Nanobody design against an iron complex transport substrate-binding protein

The target is a bacterial protein annotated as the substrate-binding protein of an iron complex transport system; the sequence used may be a single domain of it.

Target sequence: MKIEKYAFGRMTVSGSTFTSDVVIFPERIRSPWWREEGHLLQLKDIEDILEYRPEALVIGTGYYGQMRVDPEVIEKLRDLNIDYYIQDSRKGMDIYNSLDTERKVGAFHLTC

Starting nanobody (VHH, 112 residues): EVQLVESGGGLVQAGGSLRLSCVASGIDVSELNVAWYRQPPGNERDWVATILRRNIGYADSVKGRFTVSRDNAKNTLYLQMNSLEPEDTATYYCWDVRRNIWGQGTLVTVSS

The predicted pose of the binder on its target:
Amino acid sequence: MKIEKYAFGRMTVSGSTFTSDVVIFPERIRSPWWREEGHLLQLKDIEDILEYRPEALVIGTGYYGQMRVDPEVIEKLRDLNIDYYIQDSRKGMDIYNSLDTERKVGAFHLTC
Amino acid sequence: EVQLVESGGGLVQAGGSLRLSCVASGIDVSELNVAWYRQPPGNERDWVATILRRNIGYADSVKGRFTVSRDNAKNTLYLQMNSLEPEDTATYYCWDVRRNIWGQGTLVTVSS
Repeated sequence: MKIEKYAFGRMTVSGSTFTSDVVIFPERIRSPWWREEGHLLQLKDIEDILEYRPEALVIGTGYYGQMRVDPEVIEKLRDLNIDYYIQDSRKGMDIYNSLDTERKVGAFHLTC
Repeated sequence: EVQLVESGGGLVQAGGSLRLSCVASGIDVSELNVAWYRQPPGNERDWVATILRRNIGYADSVKGRFTVSRDNAKNTLYLQMNSLEPEDTATYYCWDVRRNIWGQGTLVTVSS
């Protein structure tokens, strides 16, 4: 999977364009990605990601970086020895595309 | 405490080569996750290359011409730029991904 374009509220991944938040797995894309609190990422929002057990996880916090990440999420990722990167979604795209591991996941908030 | 300082920029003719340096202080370069960005005159910063824990990535426009590397003995990251084109003219920055720290930049001018 490669992120080809990103603008506020719109992302193109491997030829498909999404206008809702996305989770990019190696072989599938989940969209829409809904969170119970839209501006706060919690453990329950990433249960399928944790079950997959990625080698690397990129969390895109929005075009302006406004989504916060609950400290419990970070603690869990450390406990599972998952390489993680938390960046605004523009820089998150660059980091995601830089990863050459097959077992990478990107979870992207596309708006604020 | 952590600082990044770029150097090695200058004027070069098209087809030439330059090596940019990014010297780290306050942290071992072996533990850095770094991306190189460039800002062409009058434009936004564009991603150039990334050197992460286990991953190296390049923008399509520089792939095959630019190479990133680490020199742990000198606590320095390098961007080797070959086959330079006028379109490569920009201020080049190194960026610490995890700490969100930028260097001051080094200007590269490629003349025809």

The target site combines a helical face (K91, D94, I95, S98), strand residues (D83, Y84, Y85, Q87) and loop residues (K2, E55, L99, D100, T101). The binder meets it with CDR2, CDR3 and part of its framework. Numbering is sequential along each chain, not an antibody scheme, and below, residues are the binder's unless marked as the target's.

All structures and binding effects here are computed, not measured. Each round edits the working design, the best so far, and is compared with it.

1. I56K in CDR2 and R98H in CDR3 together improve predicted binding. Position 56 only grazes target S98 with either side chain. At 98, arginine's hydrogen bond to the backbone of target Y84 gives way to histidine packing against target Y85. Ring-to-ring contact may suit this spot, though the two edits are not separated. Both enter the working design.

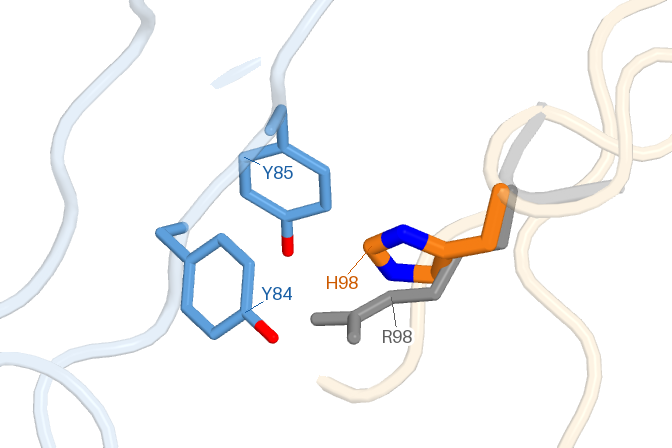
R98H beside target Y84 and Y85, with the old side chain gray, the new one orange and target residues blue. Only one of the repeated predictions is pictured each time, with dashes for its possible hydrogen bonds; the text counts only contacts that most of the models share.

2. With N55R in CDR2 and H98R in CDR3, computed binding goes down. N55 packs against target L99 and D100 and hydrogen-bonds to the latter's backbone; R55 instead forms salt bridges with target E55, D83 and D100. However, R54 loses its own bridge to target D83, and position 98 leaves target Y85. The neighboring arginines may compete for one acidic patch. Neither edit is kept.

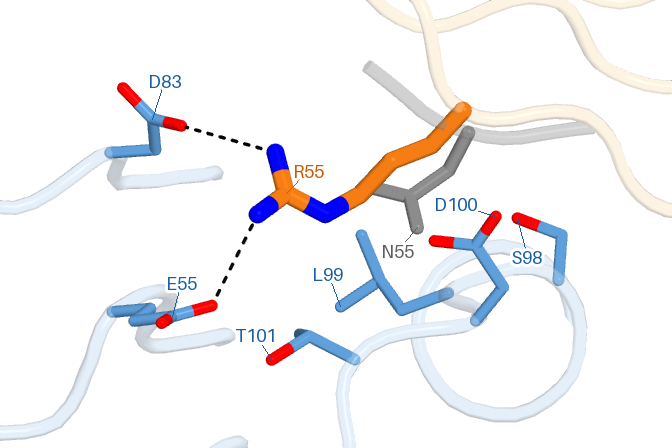
N55R with target E55, D83, L99 and D100.

3. N33W, in CDR1, scores below the working design. Tryptophan packs on target Y85, which asparagine only brushes, but N55 loses its hydrogen bond to the backbone of target D100. The bulky ring may disturb the seating of CDR2, and the edit is dropped.

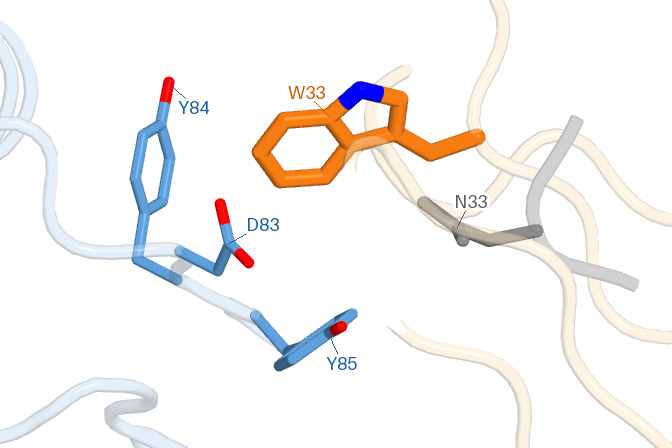
N33W near target D83, Y84 and Y85.

4. N55G, in CDR2, sends computed binding sharply up. Glycine gives up asparagine's contacts and hardly meets the target, but its neighbors gain. R54 adds a salt bridge to target E55 and a backbone-to-backbone hydrogen bond with target D100, while L52 moves from target Y85 to target S98. Glycine's small size and flexibility probably let the loop settle against the target's main chain. G55 is carried forward.

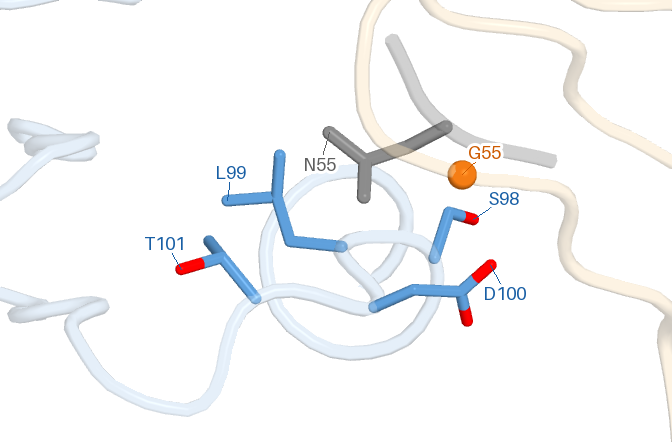
N55G beside target S98, L99, D100 and T101.

5. Predicted binding is greatly reduced by T50L in CDR2. Threonine rests on target S98, whereas leucine reaches target Y85 and the whole pose shifts. Framework Y37 switches its hydrogen bond from target D94 to target Y85, and R54 loses its salt bridge to target D83. Leucine seems too large for the original fit, so T50 stays.

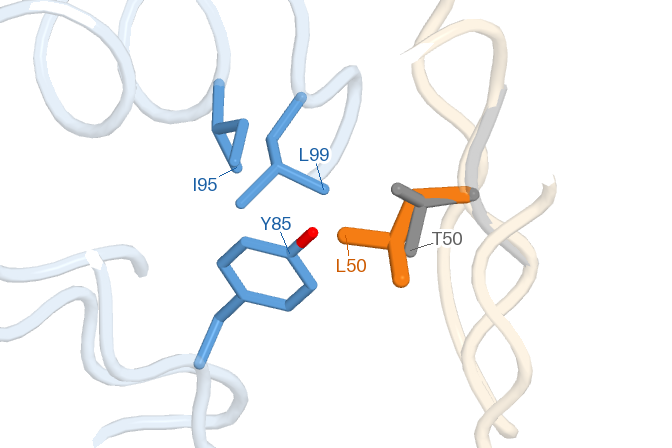
T50L with target Y85, I95 and L99, the old binder laid onto the new pose.

6. The CDR2 pair G55L and K56T scores far below the working design. Beforehand, G55 lies close to target S98 and D100, and K56 makes a backbone-to-backbone hydrogen bond with target S98. The variant cannot be placed reliably, so its contacts are unknown. Leucine may crowd the space glycine opened, but the edits are not tested apart. Both are discarded.

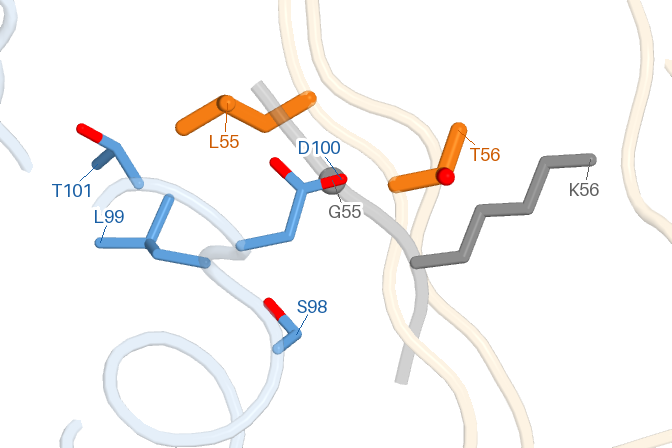
G55L and K56T with target S98, L99, D100 and T101.

7. W95L and H98F, both in CDR3, bring computed binding steeply down. Tryptophan spans target Q87 and K91, while the smaller leucine reaches only the lysine. Phenylalanine packs on target Y84 rather than target Y85, so an aromatic ring alone does not reproduce histidine's contact here. Either change could be responsible, and neither is retained.

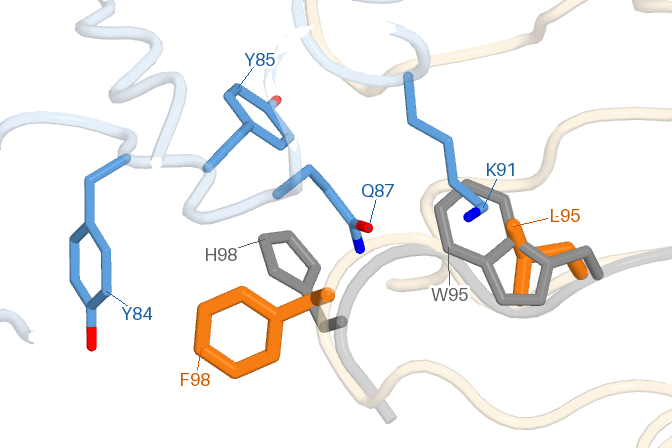
W95L and H98F with target Y84, Y85, Q87 and K91.

8. R53K in CDR2 with H98S in CDR3 reduces predicted binding. Lysine preserves the salt bridge to target D83, but serine has no lasting contact with the target. Losing the packing on target Y85 is the likelier cost, although it is not isolated. The working design stands.

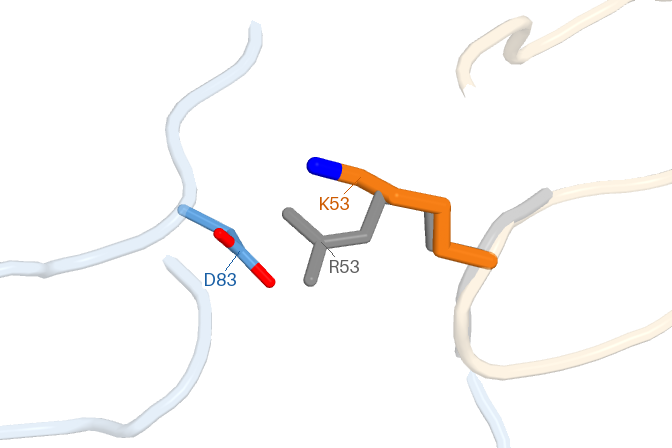
R53K beside target D83.

9. After the CDR3 edits W95H and V97I, the variant scores far below the working design. Isoleucine keeps valine's backbone hydrogen bond to target Q87 and its packing on target I95, but histidine only skims target K91. Y37 also loses its bond to target D94, and W102 comes off target K91. Tryptophan's broad ring may help brace the binder against the helix. Both edits are dropped.

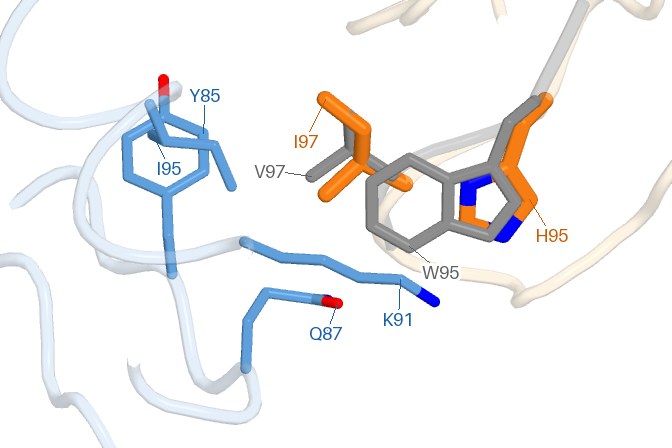
W95H and V97I with target Y85, Q87, K91 and I95.

10. Computed binding goes down with H98R and N100T in CDR3. Arginine gains a salt bridge to target D83 and a hydrogen bond to the backbone of target Y84, but gives up target Y85. Position 100 stays marginal to target Q87, and W102 loses its packing on target K91. As in round 2, added charge pairing does not yield a net gain, and neither edit is kept.

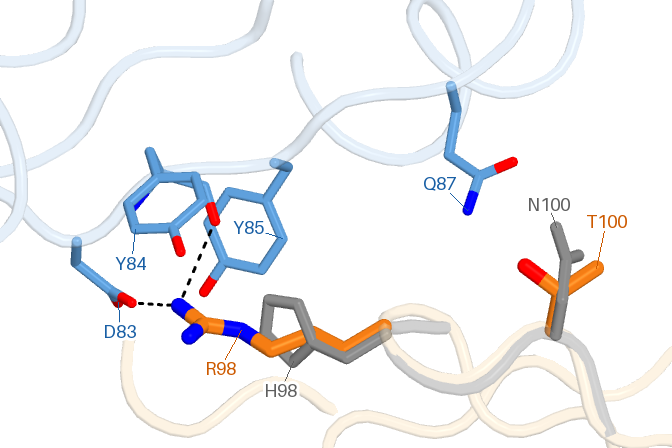
H98R and N100T with target D83, Y84, Y85 and Q87.

11. R53G and R54K in CDR2 reduce predicted binding. Both arginines pair with target D83, and R54 also engages target E55 and D100; neither replacement holds a stable contact. K56 loses its backbone bond to target S98 as well. The loop appears to let go of the acidic patch, and the pair is set aside.

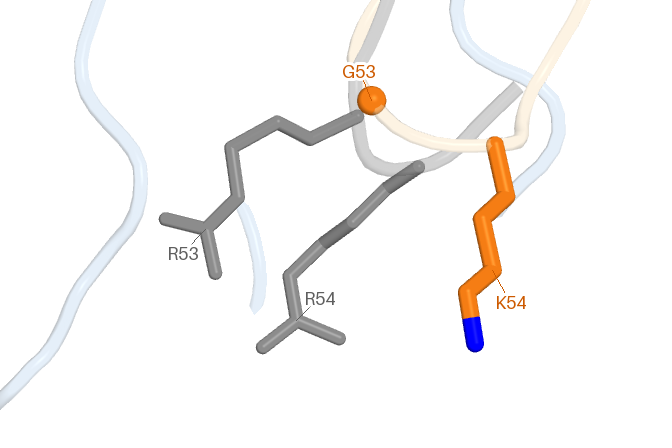
R53G and R54K, the old binder laid onto the new pose, with no target residue near enough to draw.

12. N33D in CDR1 with R54K in CDR2 scores above the working design. Aspartate touches target Y85 more lightly than asparagine now does. Lysine gives up target E55 but packs on target D83, keeping that salt bridge and the backbone bond to target D100. With R53 present, lysine evidently can hold this site, though the contacts do not explain the gain. Both edits are carried forward.

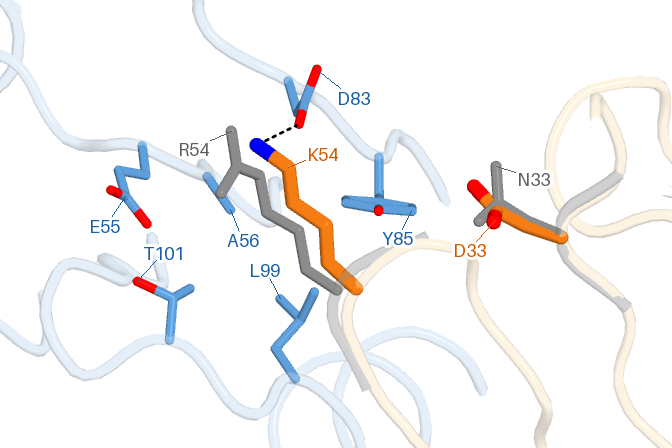
N33D and R54K with target E55, D83, Y85 and L99.

13. K54R and K56T in CDR2 leave predicted binding essentially unchanged. Arginine regains target E55, and threonine keeps the bond to target S98, which needs only main-chain atoms. Both positions seem tolerant, pointing tentatively to D33 in round 12 and to L55 in round 6 as the influential changes. The working design keeps its lysines.

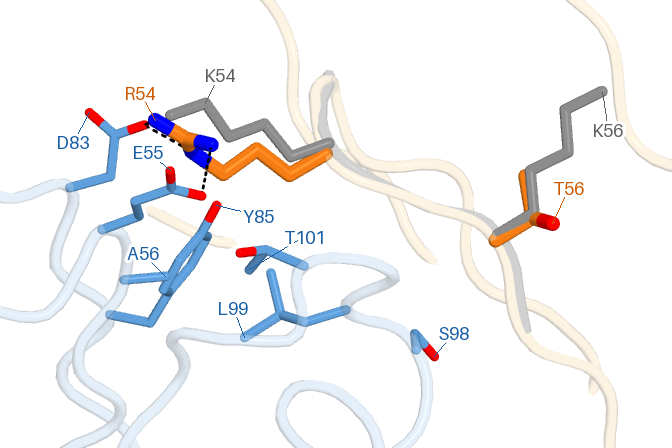
K54R and K56T with target E55, D83, S98 and L99.

14. D33S in CDR1 greatly reduces predicted binding. Serine makes a new hydrogen bond to target D83, but the pose shifts: Y37 loses target D94, and T50 and L52 both leave target S98. Aspartate only grazes target Y85, so its value is probably indirect, perhaps in keeping the binder in register. D33 remains.

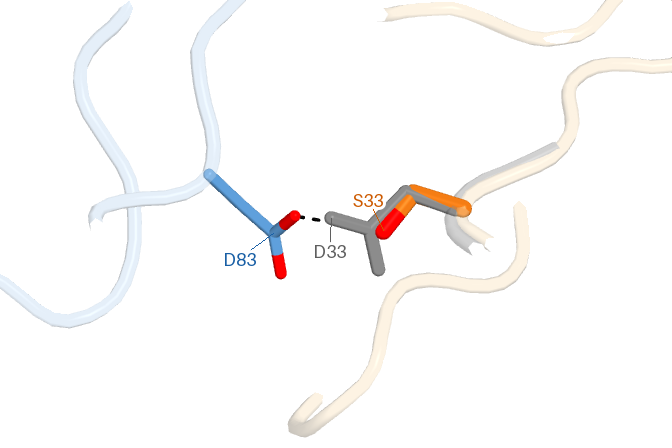
D33S beside target D83, the old binder laid onto the new pose.

15. With G57L in CDR2 and W95Q in CDR3, computed binding goes far down. No dependable pose emerges. G57 sits just off target S98, where leucine may not fit, and glutamine lacks the ring that covers target Q87 and K91. Either could account for the loss, and neither is adopted.

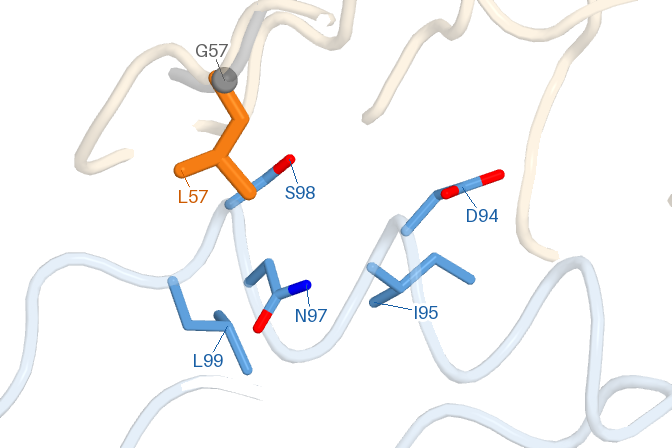
G57L near target D94, I95, S98 and L99, the variant laid onto the earlier pose.

16. L52F in CDR2 scores about level with the working design. Phenylalanine adds target Y85 and I95 to leucine's contacts with target S98 and L99, but K54 and K56 lose their backbone bonds to the target. Extra packing appears to offset the lost main-chain pairing, and L52 stays.

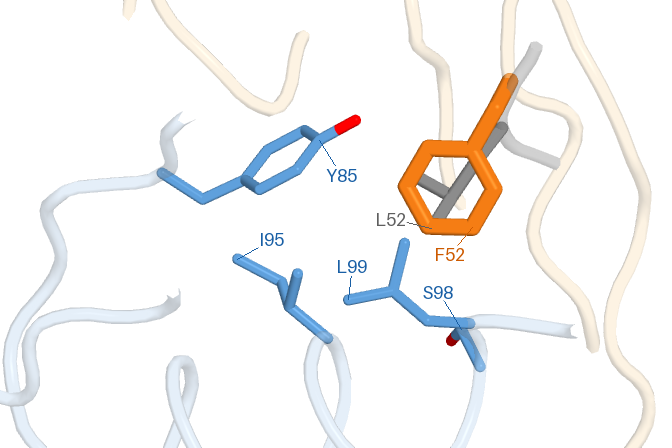
L52F among target Y85, I95, S98 and L99.

17. D33N in CDR1 with G57P in CDR2 scores far below the working design. The original residues only brush target Y85 and S98, yet the variant has no trustworthy pose. Since earlier designs dock with N33, suspicion falls on proline, whose rigid ring could distort the strand. Both edits are discarded.

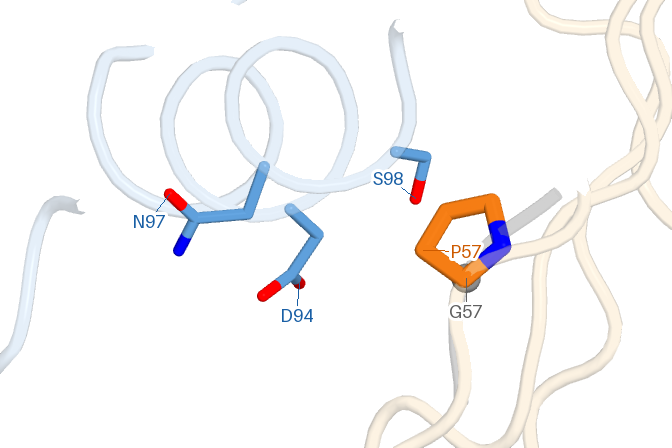
G57P near target D94, N97 and S98, the variant laid onto the earlier pose.

18. Predicted binding is sharply reduced by G55S in CDR2 with H98V in CDR3. Serine restores asparagine's old contacts with target L99 and D100, while K54 and K56 lose their backbone bonds, largely undoing round 4. Valine fails to hold target Y85. Even a small side chain at 55 may obstruct the loop, though both edits could contribute. Neither is kept.

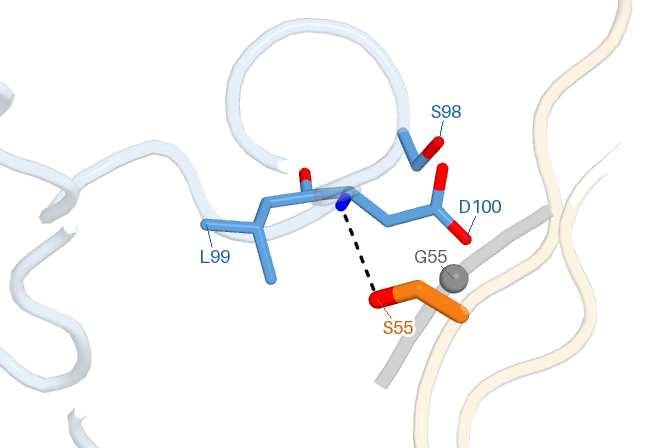
G55S beside target S98, L99 and D100.

19. L52I in CDR2 takes computed binding down. Isoleucine keeps target L99 but trades target S98 for target Y85, and T50 gains a hydrogen bond to target S98. Branching close to the backbone may fit this spot less well, so leucine is retained.

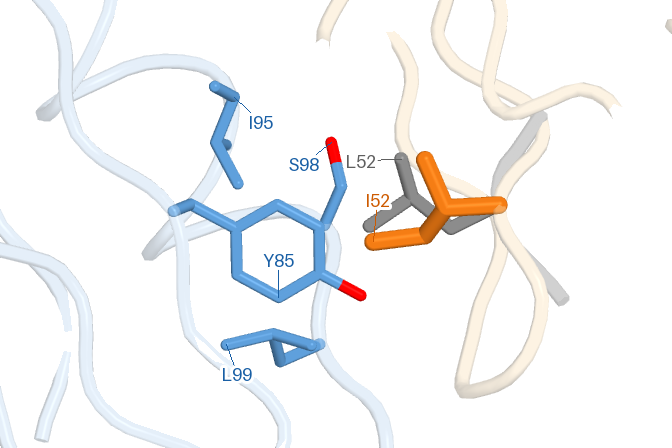
L52I among target Y85, I95, S98 and L99.

The best design is the one from round 12, carrying N33D, R54K, N55G, I56K and R98H. Its predicted binding is far above that of the start, and its interface is modelled with confidence.

Final sequence: EVQLVESGGGLVQAGGSLRLSCVASGIDVSELDVAWYRQPPGNERDWVATILRKGKGYADSVKGRFTVSRDNAKNTLYLQMNSLEPEDTATYYCWDVHRNIWGQGTLVTVSS

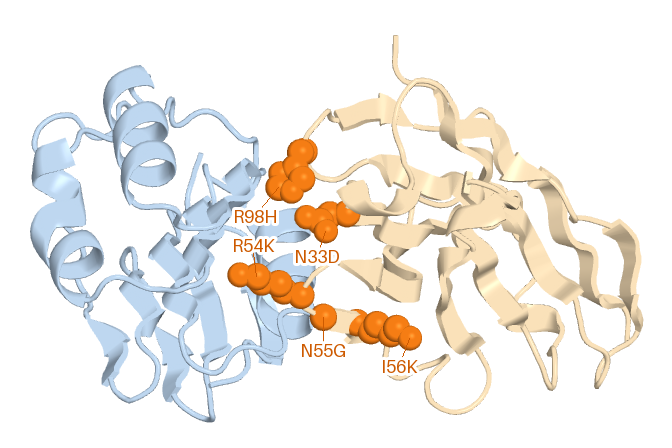
The final complex, target pale blue and binder pale orange, with side chains that differ from the start as orange spheres.

The predictions favor a CDR2 that lies close enough to pair its backbone with target S98 and D100. That calls for glycine at 55, a small residue such as threonine at 50, and leucine or phenylalanine at 52 against target S98 and L99. Lysine or arginine serves at 54, facing target D83, with R53 alongside. Glycine is the safer choice at 57, although it was only replaced in paired edits.

Elsewhere, the predictions favor Y37 bonded to target D94, tryptophan at 95 across target Q87 and K91, V97 on target I95, histidine at 98 on target Y85, and aspartate at 33. They argue against bulk at 33, 50 or 55, against shrinking W95, and against adding salt bridges or hydrogen bonds that displace the contacts holding the pose.